Fitting a minibinder to a MarR family regulator

The surface that the binder covers is mostly helical, with hydrophobic side chains set among many arginines. It belongs to a DNA-binding MarR family transcriptional regulator from Actinomycetes.

Target: MPDKSSAPRVPSRTEITEIVGFLPLIAAFFDKARADMPADHEETFVGRGLTSRHGAVCVQLVPDQSLSVGELAARMGLALSTVSELVGDLDRAEWVSRTPDPANRRRTLVRLRPEKRDHMETFVARRAEPLLNALATLTPTQRDGFAAGLRAWAHEIRTWRT

Starting binder, with three helices: DPDWLRELAEALVELFGVYADIADETGDPRLKETAFDMFLIMAVLFEELPERSDPEEVERLQRDLYRRVLR

Backbone model:
Amino acid sequence: MPDKSSAPRVPSRTEITEIVGFLPLIAAFFDKARADMPADHEETFVGRGLTSRHGAVCVQLVPDQSLSVGELAARMGLALSTVSELVGDLDRAEWVSRTPDPANRRRTLVRLRPEKRDHMETFVARRAEPLLNALATLTPTQRDGFAAGLRAWAHEIRTWRT
Amino acid sequence: DPDWLRELAEALVELFGVYADIADETGDPRLKETAFDMFLIMAVLFEELPERSDPEEVERLQRDLYRRVLR
């Protein structure tokens, strides 16, 4: 028979208060990250009709020197024609450039323009760093608990909606 | 441990995916902007995963989340 000392225990009021106290900070982070846009973002991106889908293309190009339109479509789960349009818009707005793939002329390689790459790298890193830094401080047992907690919470939210 | 990182990515895809569904259902621009920030975080995390996980599984998780966020 399992030992009662091995069963999950109900968290104390103090433990619950500490956990709940972090939630407003996490929510505020997403609001602050959204407001931490470069001063010229309105003129260079939003004012040119670029959307979150265009931003997602730029983000995919941050870790790689170039990707084909087909590779972008596969990663993003979007139709090839849709990604081709996004890339065309980004090219006209001077965010990306397009070149034929020397190894396969039917492929178009896409890359961030050099003057946009450093900006995008910094922008993405600032959003991801708090989570990545937190994960780096955790033990394997703590990482397992964190993942299990996130999954359980997502399940309860999904159930709450339906 | 590769299993831990995969389990974390699956948990985050589930949580952020639910958020993206809510943002799409409400049509609230602020929720959609937050869903995009979640996409940015996951894009970085997915780049860490290929070094430690099955590349095809990572691509499937990535595609599933991105389709829900970017619709």
């Amino acid at each position: 028979m399992p030992d009662k000392s091995s069963a999950p225990r109900v968290p104390s009021r103090t433990e619950i208060t500490e956990i709940v106290g972090f939630l407003p900070l996490i929510a505020a982070f997403f609001d602050k990250a959204r407001a931490d846009m470069p001063a010229d973002h309105e003129e260079t991106f939003v004012g040119r009709g670029l959307t979150s889908r265009h931003g997602a293309v730029c983000v995919q190009l941050v870790p790689d020197q170039s990707l084909s339109v087909g590779e972008l479509a596969a990663r993003m789960g979007l139709a090839l024609s849709t990604v081709s349009e996004l890339v065309g818009d980004l090219d006209r707005a001077e965010w990306v450039s397009r070149t034929p793939d020397p190894a396969n002329r039917r492929r178009t390689l896409v890359r961030l323009r050099p003057e946009k790459r450093d900006h995008m790298e910094t922008f993405v890193a600032r959003r991801a760093e708090p989570l990545l830094n937190a994960l780096a401080t955790l033990t394997p047992t703590q990482r397992d608990g964190f993942a299990a907690g996130l999954r359980a919470w997502a399940h309860e939210i999904r159930t709450w909606r339906t | 441990d590769p299993d831990w990182l995969r389990e974390l990515a699956e948990a985050l895809v589930e949580l952020f995916g639910v958020y993206a569904d809510i943002a799409d259902e409400t049509g609230d621009p602020r929720l959609k902007e937050t869903a995009f920030d979640m996409f940015l975080i996951m894009a970085v995390l997915f780049e860490e995963l290929p070094e430690r996980s099955d590349p095809e599984e990572v691509e499937r998780l990535q595609r599933d989340l991105y389709r829900r966020v970017l619709r």

All structures here are computed, and each outcome comes from comparing predicted interfaces, not from measurement. Every variant is built on and compared with the incumbent, the best design so far.

Q: The starting binder has no reliable pose, and so no contacts to describe. What do E7→R in helix 1 and P50→R in helix 2 do?

A: The variant comes out ahead in the prediction and becomes the incumbent. R7 forms a salt bridge with target D144, which the like-charged glutamate could not, while R50 sits near the positive target R75. The bridge may help, but neither replacement is tested alone.

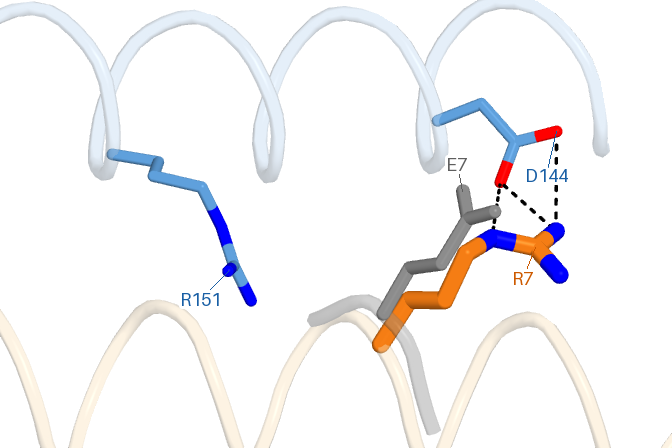
E7→R near target D144 and R151, with the old side chain gray, the new one orange and target residues blue. Throughout, dashed lines are the polar contacts of just the one model drawn; the description keeps to bonds found in a majority of the models.

Q: Y66, in helix 3, rests on target A56, R75 and M76 and hydrogen-bonds to Q60. How does Y66→R fare?

A: It falls behind, and the model no longer places the binder reliably. Trading a well-packed ring for a positive charge beside target R75 is the likely cause.

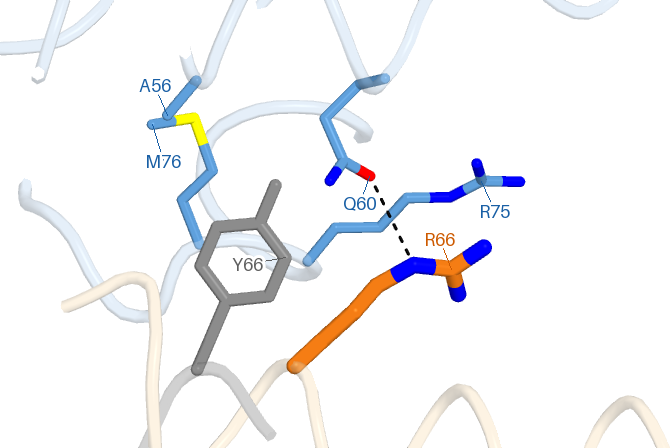
Y66→R with target A56, Q60, R75 and M76.

Q: In helix 2, L40 lies against target V59, F123 and R127. What about L40→V?

A: This comes out far ahead and is kept. V40 meets target F123, V124 and R127, and binder F36 now reaches F123 too. The shorter side chain probably lets the helix settle more snugly.

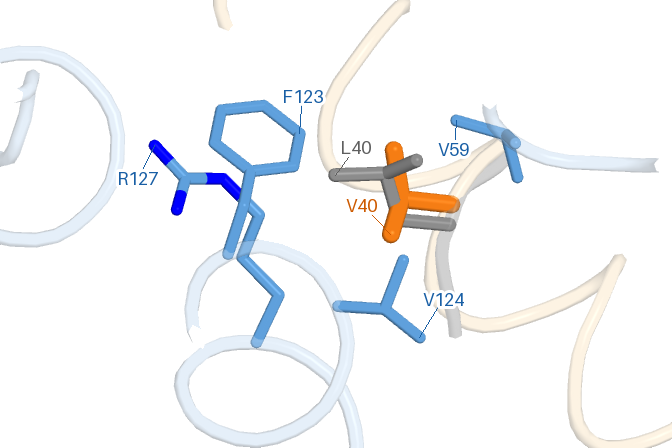
L40→V with target V59, F123, V124 and R127.

Q: E14, in helix 1, packs against target R151 and forms a salt bridge with it. Does E14→D matter?

A: The prediction is about level, so E14 stays. Aspartate keeps the bridge, suggesting that charge counts for more than length here.

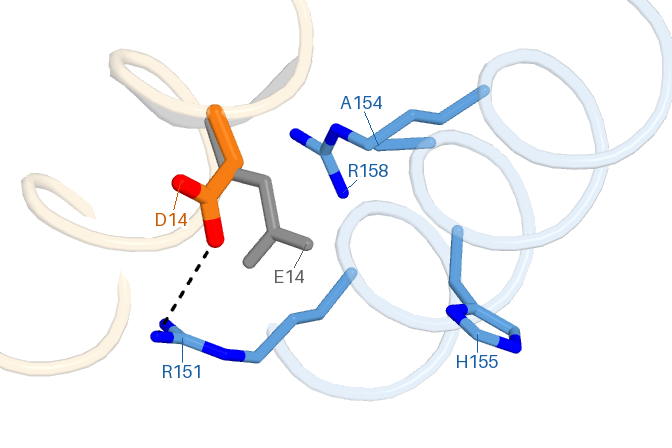
E14→D with target R151, A154, H155 and R158.

Q: A11, in helix 1, sits against target A147 and R151. What follows from A11→V?

A: The variant lands far behind. V11 adds a contact with target L150, but binder L12 loses that partner and binder E10 loses its salt bridge to target R151. The added bulk seems to displace the helix.

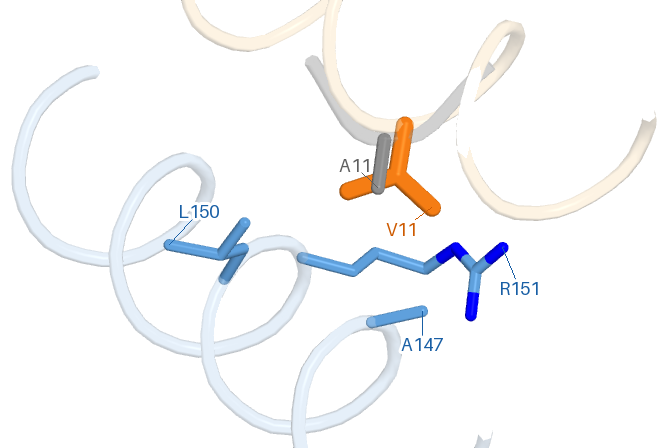
A11→V with target A147, L150 and R151.

Q: M38, in helix 2, touches target F30. How does M38→L compare?

A: It comes out behind. Leucine still touches F30, but binder D21 and E25 leave target R161, and binder Y66 loses its hydrogen bond to target Q60. The branched side chain may shift the pose.

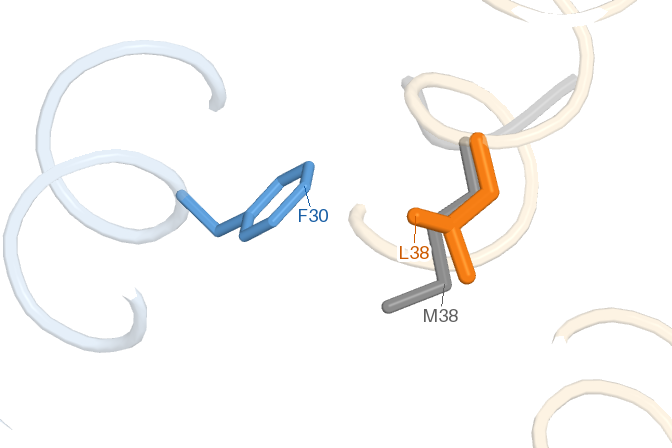
M38→L with target F30.

Q: Binder T34, in helix 2, also leans on target F30. What does T34→E do?

A: The prediction puts it behind. Binder E34 and E33 gain salt bridges with target R34, but the new charge lies near target D31, and repulsion may outweigh the gain.

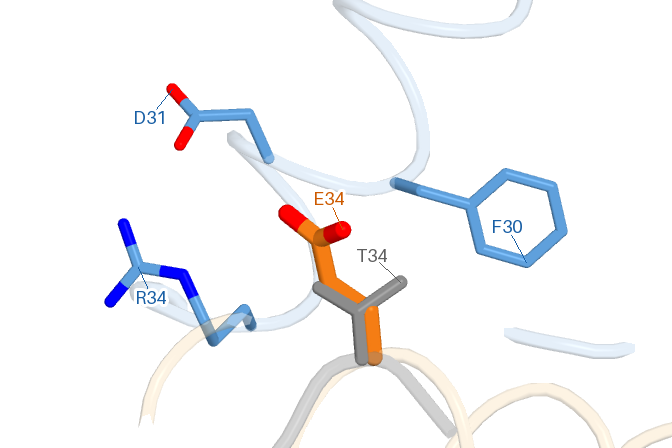
T34→E with target F30, D31 and R34.

Q: V18, in helix 1, contacts target I157 and R158. What happens with V18→T?

A: The variant moves ahead and takes over as incumbent. T18 keeps only R158, whose charged end may suit a polar neighbour. Elsewhere, binder R63 and L70 gain hydrogen bonds to target A74 and R53, while contacts with target R161 and Q60 are lost, so the cause is uncertain.

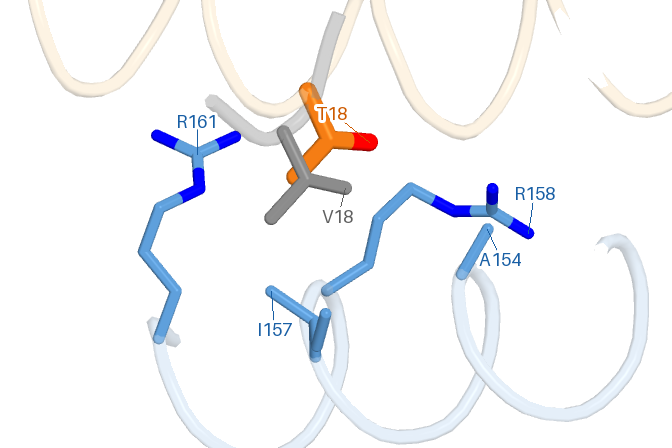
V18→T with target A154, I157, R158 and R161.

Q: A43, in helix 2, only grazes target V59 and P63. Does A43→S change the picture?

A: Hardly, and A43 is retained. Serine just brushes V59, so this marginal position probably has little to gain or lose.

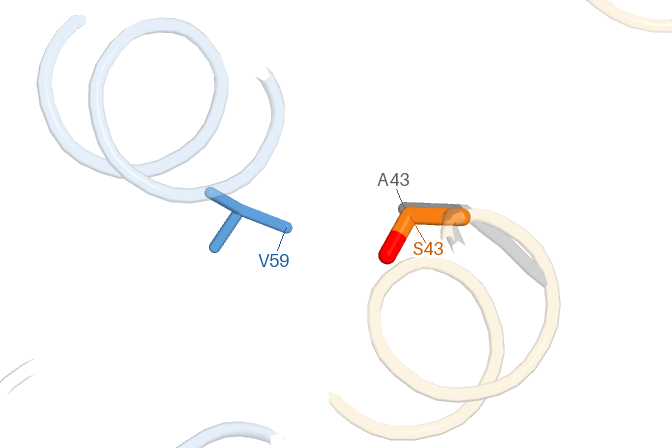
A43→S with target V59.

Q: Binder A11 still faces target A147 and R151. How does A11→L fare?

A: It finishes far behind. Leucine keeps both partners, but binder L8 comes off target F146 and A147, and the bridge from binder E10 to target R151 breaks. As with valine, there appears to be too little room.

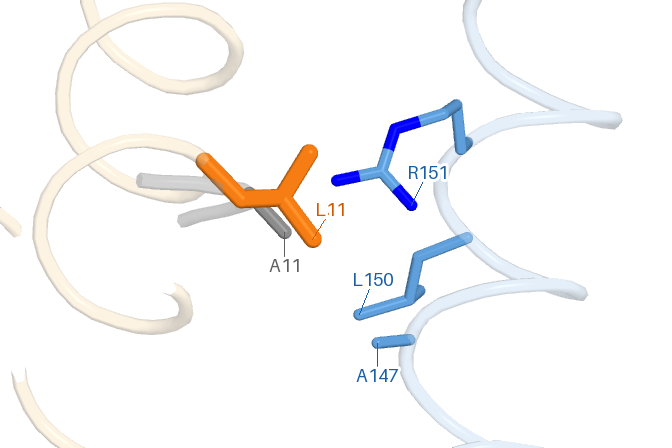
A11→L with target A147, L150 and R151.

Q: L12, in helix 1, touches target L150. R63, in helix 3, hydrogen-bonds to the backbone of target A74 and R75 and rests on G77. What do L12→A and R63→H do together?

A: The pair comes out far behind. A12 has no lasting target contact, and H63 keeps A74 and G77 but not R75. Lost hydrophobic packing is a plausible cause, though either replacement could be responsible.

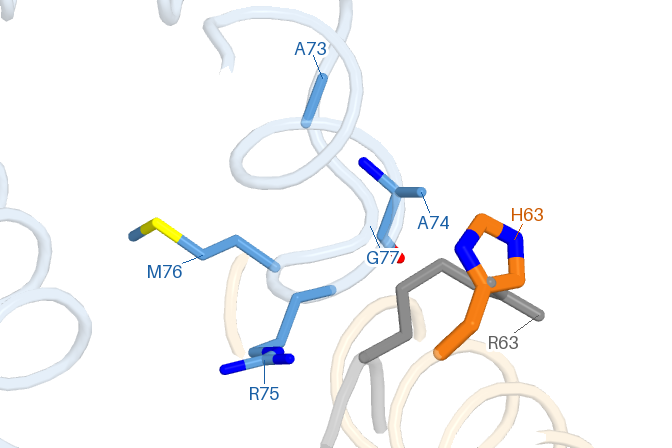
R63→H with target A73, A74, R75, M76 and G77.

Q: L15, in helix 1, meets target A154, and Q62, in helix 3, meets target R75. What about L15→F with Q62→Y?

A: The result is roughly a tie, and neither is kept. F15 spreads across target L150, W153, A154 and I157, and Y62 adds a hydrogen bond to target Q60. Binder F39 and V40 lose target V59, perhaps cancelling those gains.

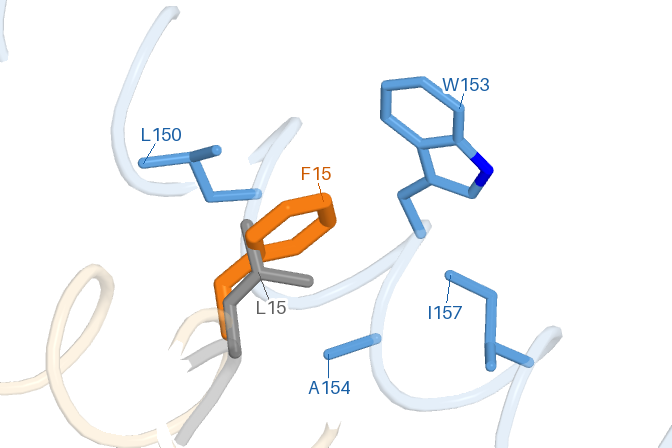
L15→F with target L150, W153, A154 and I157.

Q: F39, in helix 2, covers target A56 and V59, while E59, in helix 3, touches target A74. How do F39→V and E59→Q fare?

A: They leave the variant behind. Q59 still touches A74, but V39 scarcely reaches target V59. Losing the ring's coverage is the likelier cause, though it is not isolated.

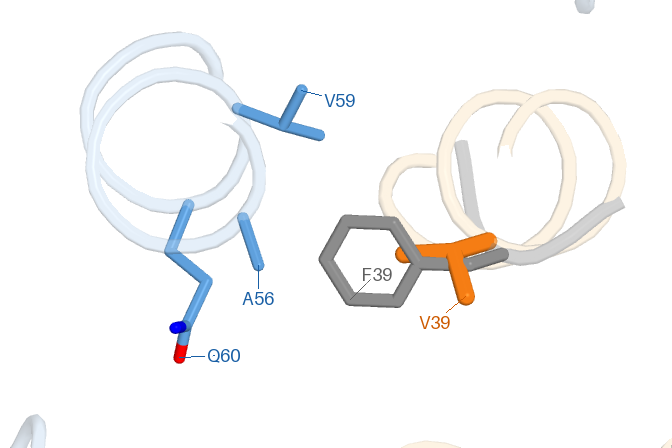
F39→V with target A56, V59 and Q60.

Q: Binder L15 touches target A154, binder R63 holds the backbone around target A74, and binder Y66 lies on target Q60, R75 and M76. What comes of L15→F, R63→Q and Y66→M?

A: This variant pulls ahead, and all three carry forward. F15 again covers target L150, W153, A154 and I157, Q63 keeps the hydrogen bond to A74, and M66 packs against Q60 and M76. Fuller hydrophobic packing and less positive charge near target R75 may both help, but no single replacement can be credited.

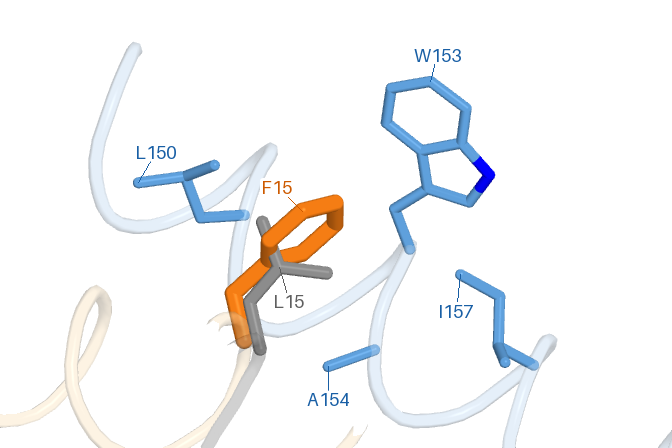
L15→F with target L150, W153, A154 and I157.

Q: E33, in helix 2, packs against target R34 and forms a salt bridge with it. What does E33→Y do?

A: It drops behind. Tyrosine touches target A33, R34 and M37, but the bridge is gone and binder F36 loses target F123. Wider contact apparently does not make up for these losses.

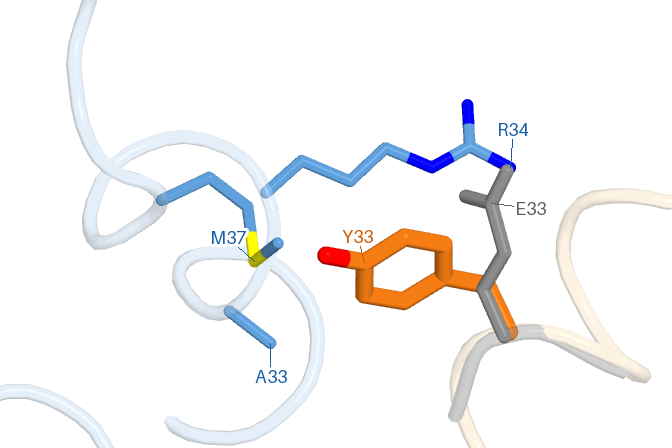
E33→Y with target A33, R34 and M37.

Q: L8, in helix 1, rests on target L135 and F146. How does L8→T compare?

A: It runs about even, and L8 stays. Threonine keeps only L135, so the F146 contact seems dispensable in this design.

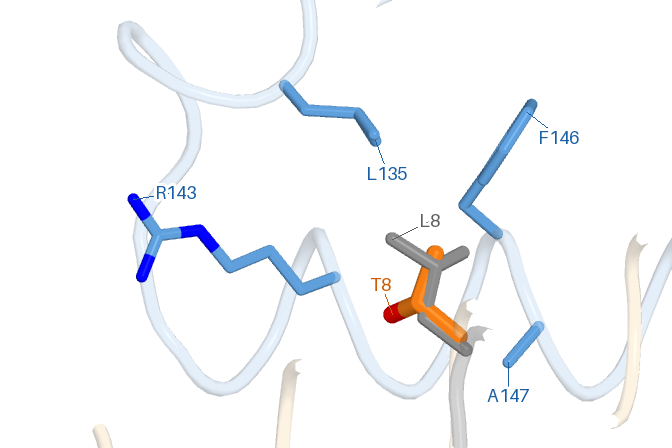
L8→T with target L135, R143, F146 and A147.

Q: Binder A11 now touches target A147, L150 and R151. D21, in helix 1, has no lasting contact, and L45, in helix 2, meets target L132. What do A11→L, D21→E and L45→V do?

A: Together they come out far behind. E21 gains a salt bridge with target R161, but V45 only brushes L132. L11 keeps its partners, while binder E10 loses its bridge and binder L12 leaves target L131 and L150. Crowding at position 11 is the main suspect, given the earlier result for A11→L alone.

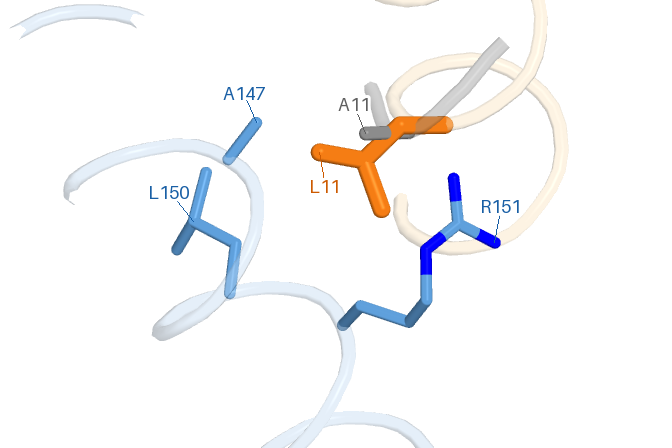
A11→L with target A147, L150 and R151.

The best design carries E7→R, L15→F, V18→T, L40→V, P50→R, R63→Q and Y66→M. It comes out far ahead of the start, with a confidently predicted interface.

Final binder: DPDWLRRLAEALVEFFGTYADIADETGDPRLKETAFDMFVIMAVLFEELRERSDPEEVERLQQDLMRRVLR

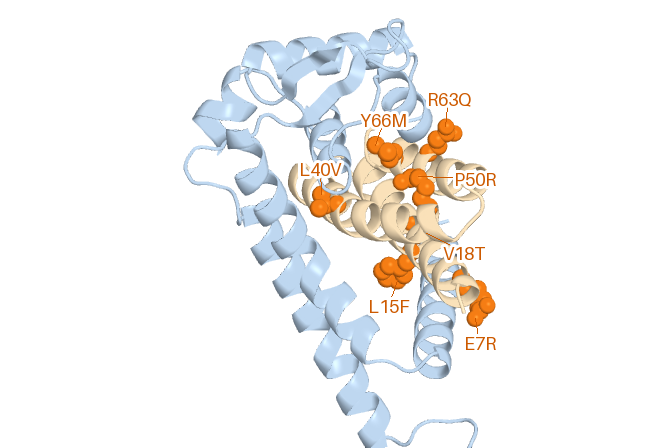
The final complex, with the target pale blue, the binder pale orange and side chains that differ from the start as orange spheres.

On helix 1, the predictions favor a small residue at 11, against target A147 and R151, and threonine over valine at 18, beside target R158. Hydrophobic L12 and F15 cover the patch around target L150, though neither is tested alone. Binder R7 pairs with target D144, and acidic residues at binder 10 and 14 pair with target R151.

On helix 2, they favor compact valine at 40, against target F123, methionine at 38, on target F30, and glutamate at 33, beside target R34. The rings of binder F36 and F39 cover target A56 and V59. On helix 3, an uncharged tyrosine or methionine at 66 fits against target M76, and Q63 hydrogen-bonds to the backbone of target A74.

The predictions argue against bulk at binder 11, arginine at 66 and glutamate at 34, and less directly against shrinking 12 or 39. A new contact is no gain in itself, since several variants make one and still come out behind.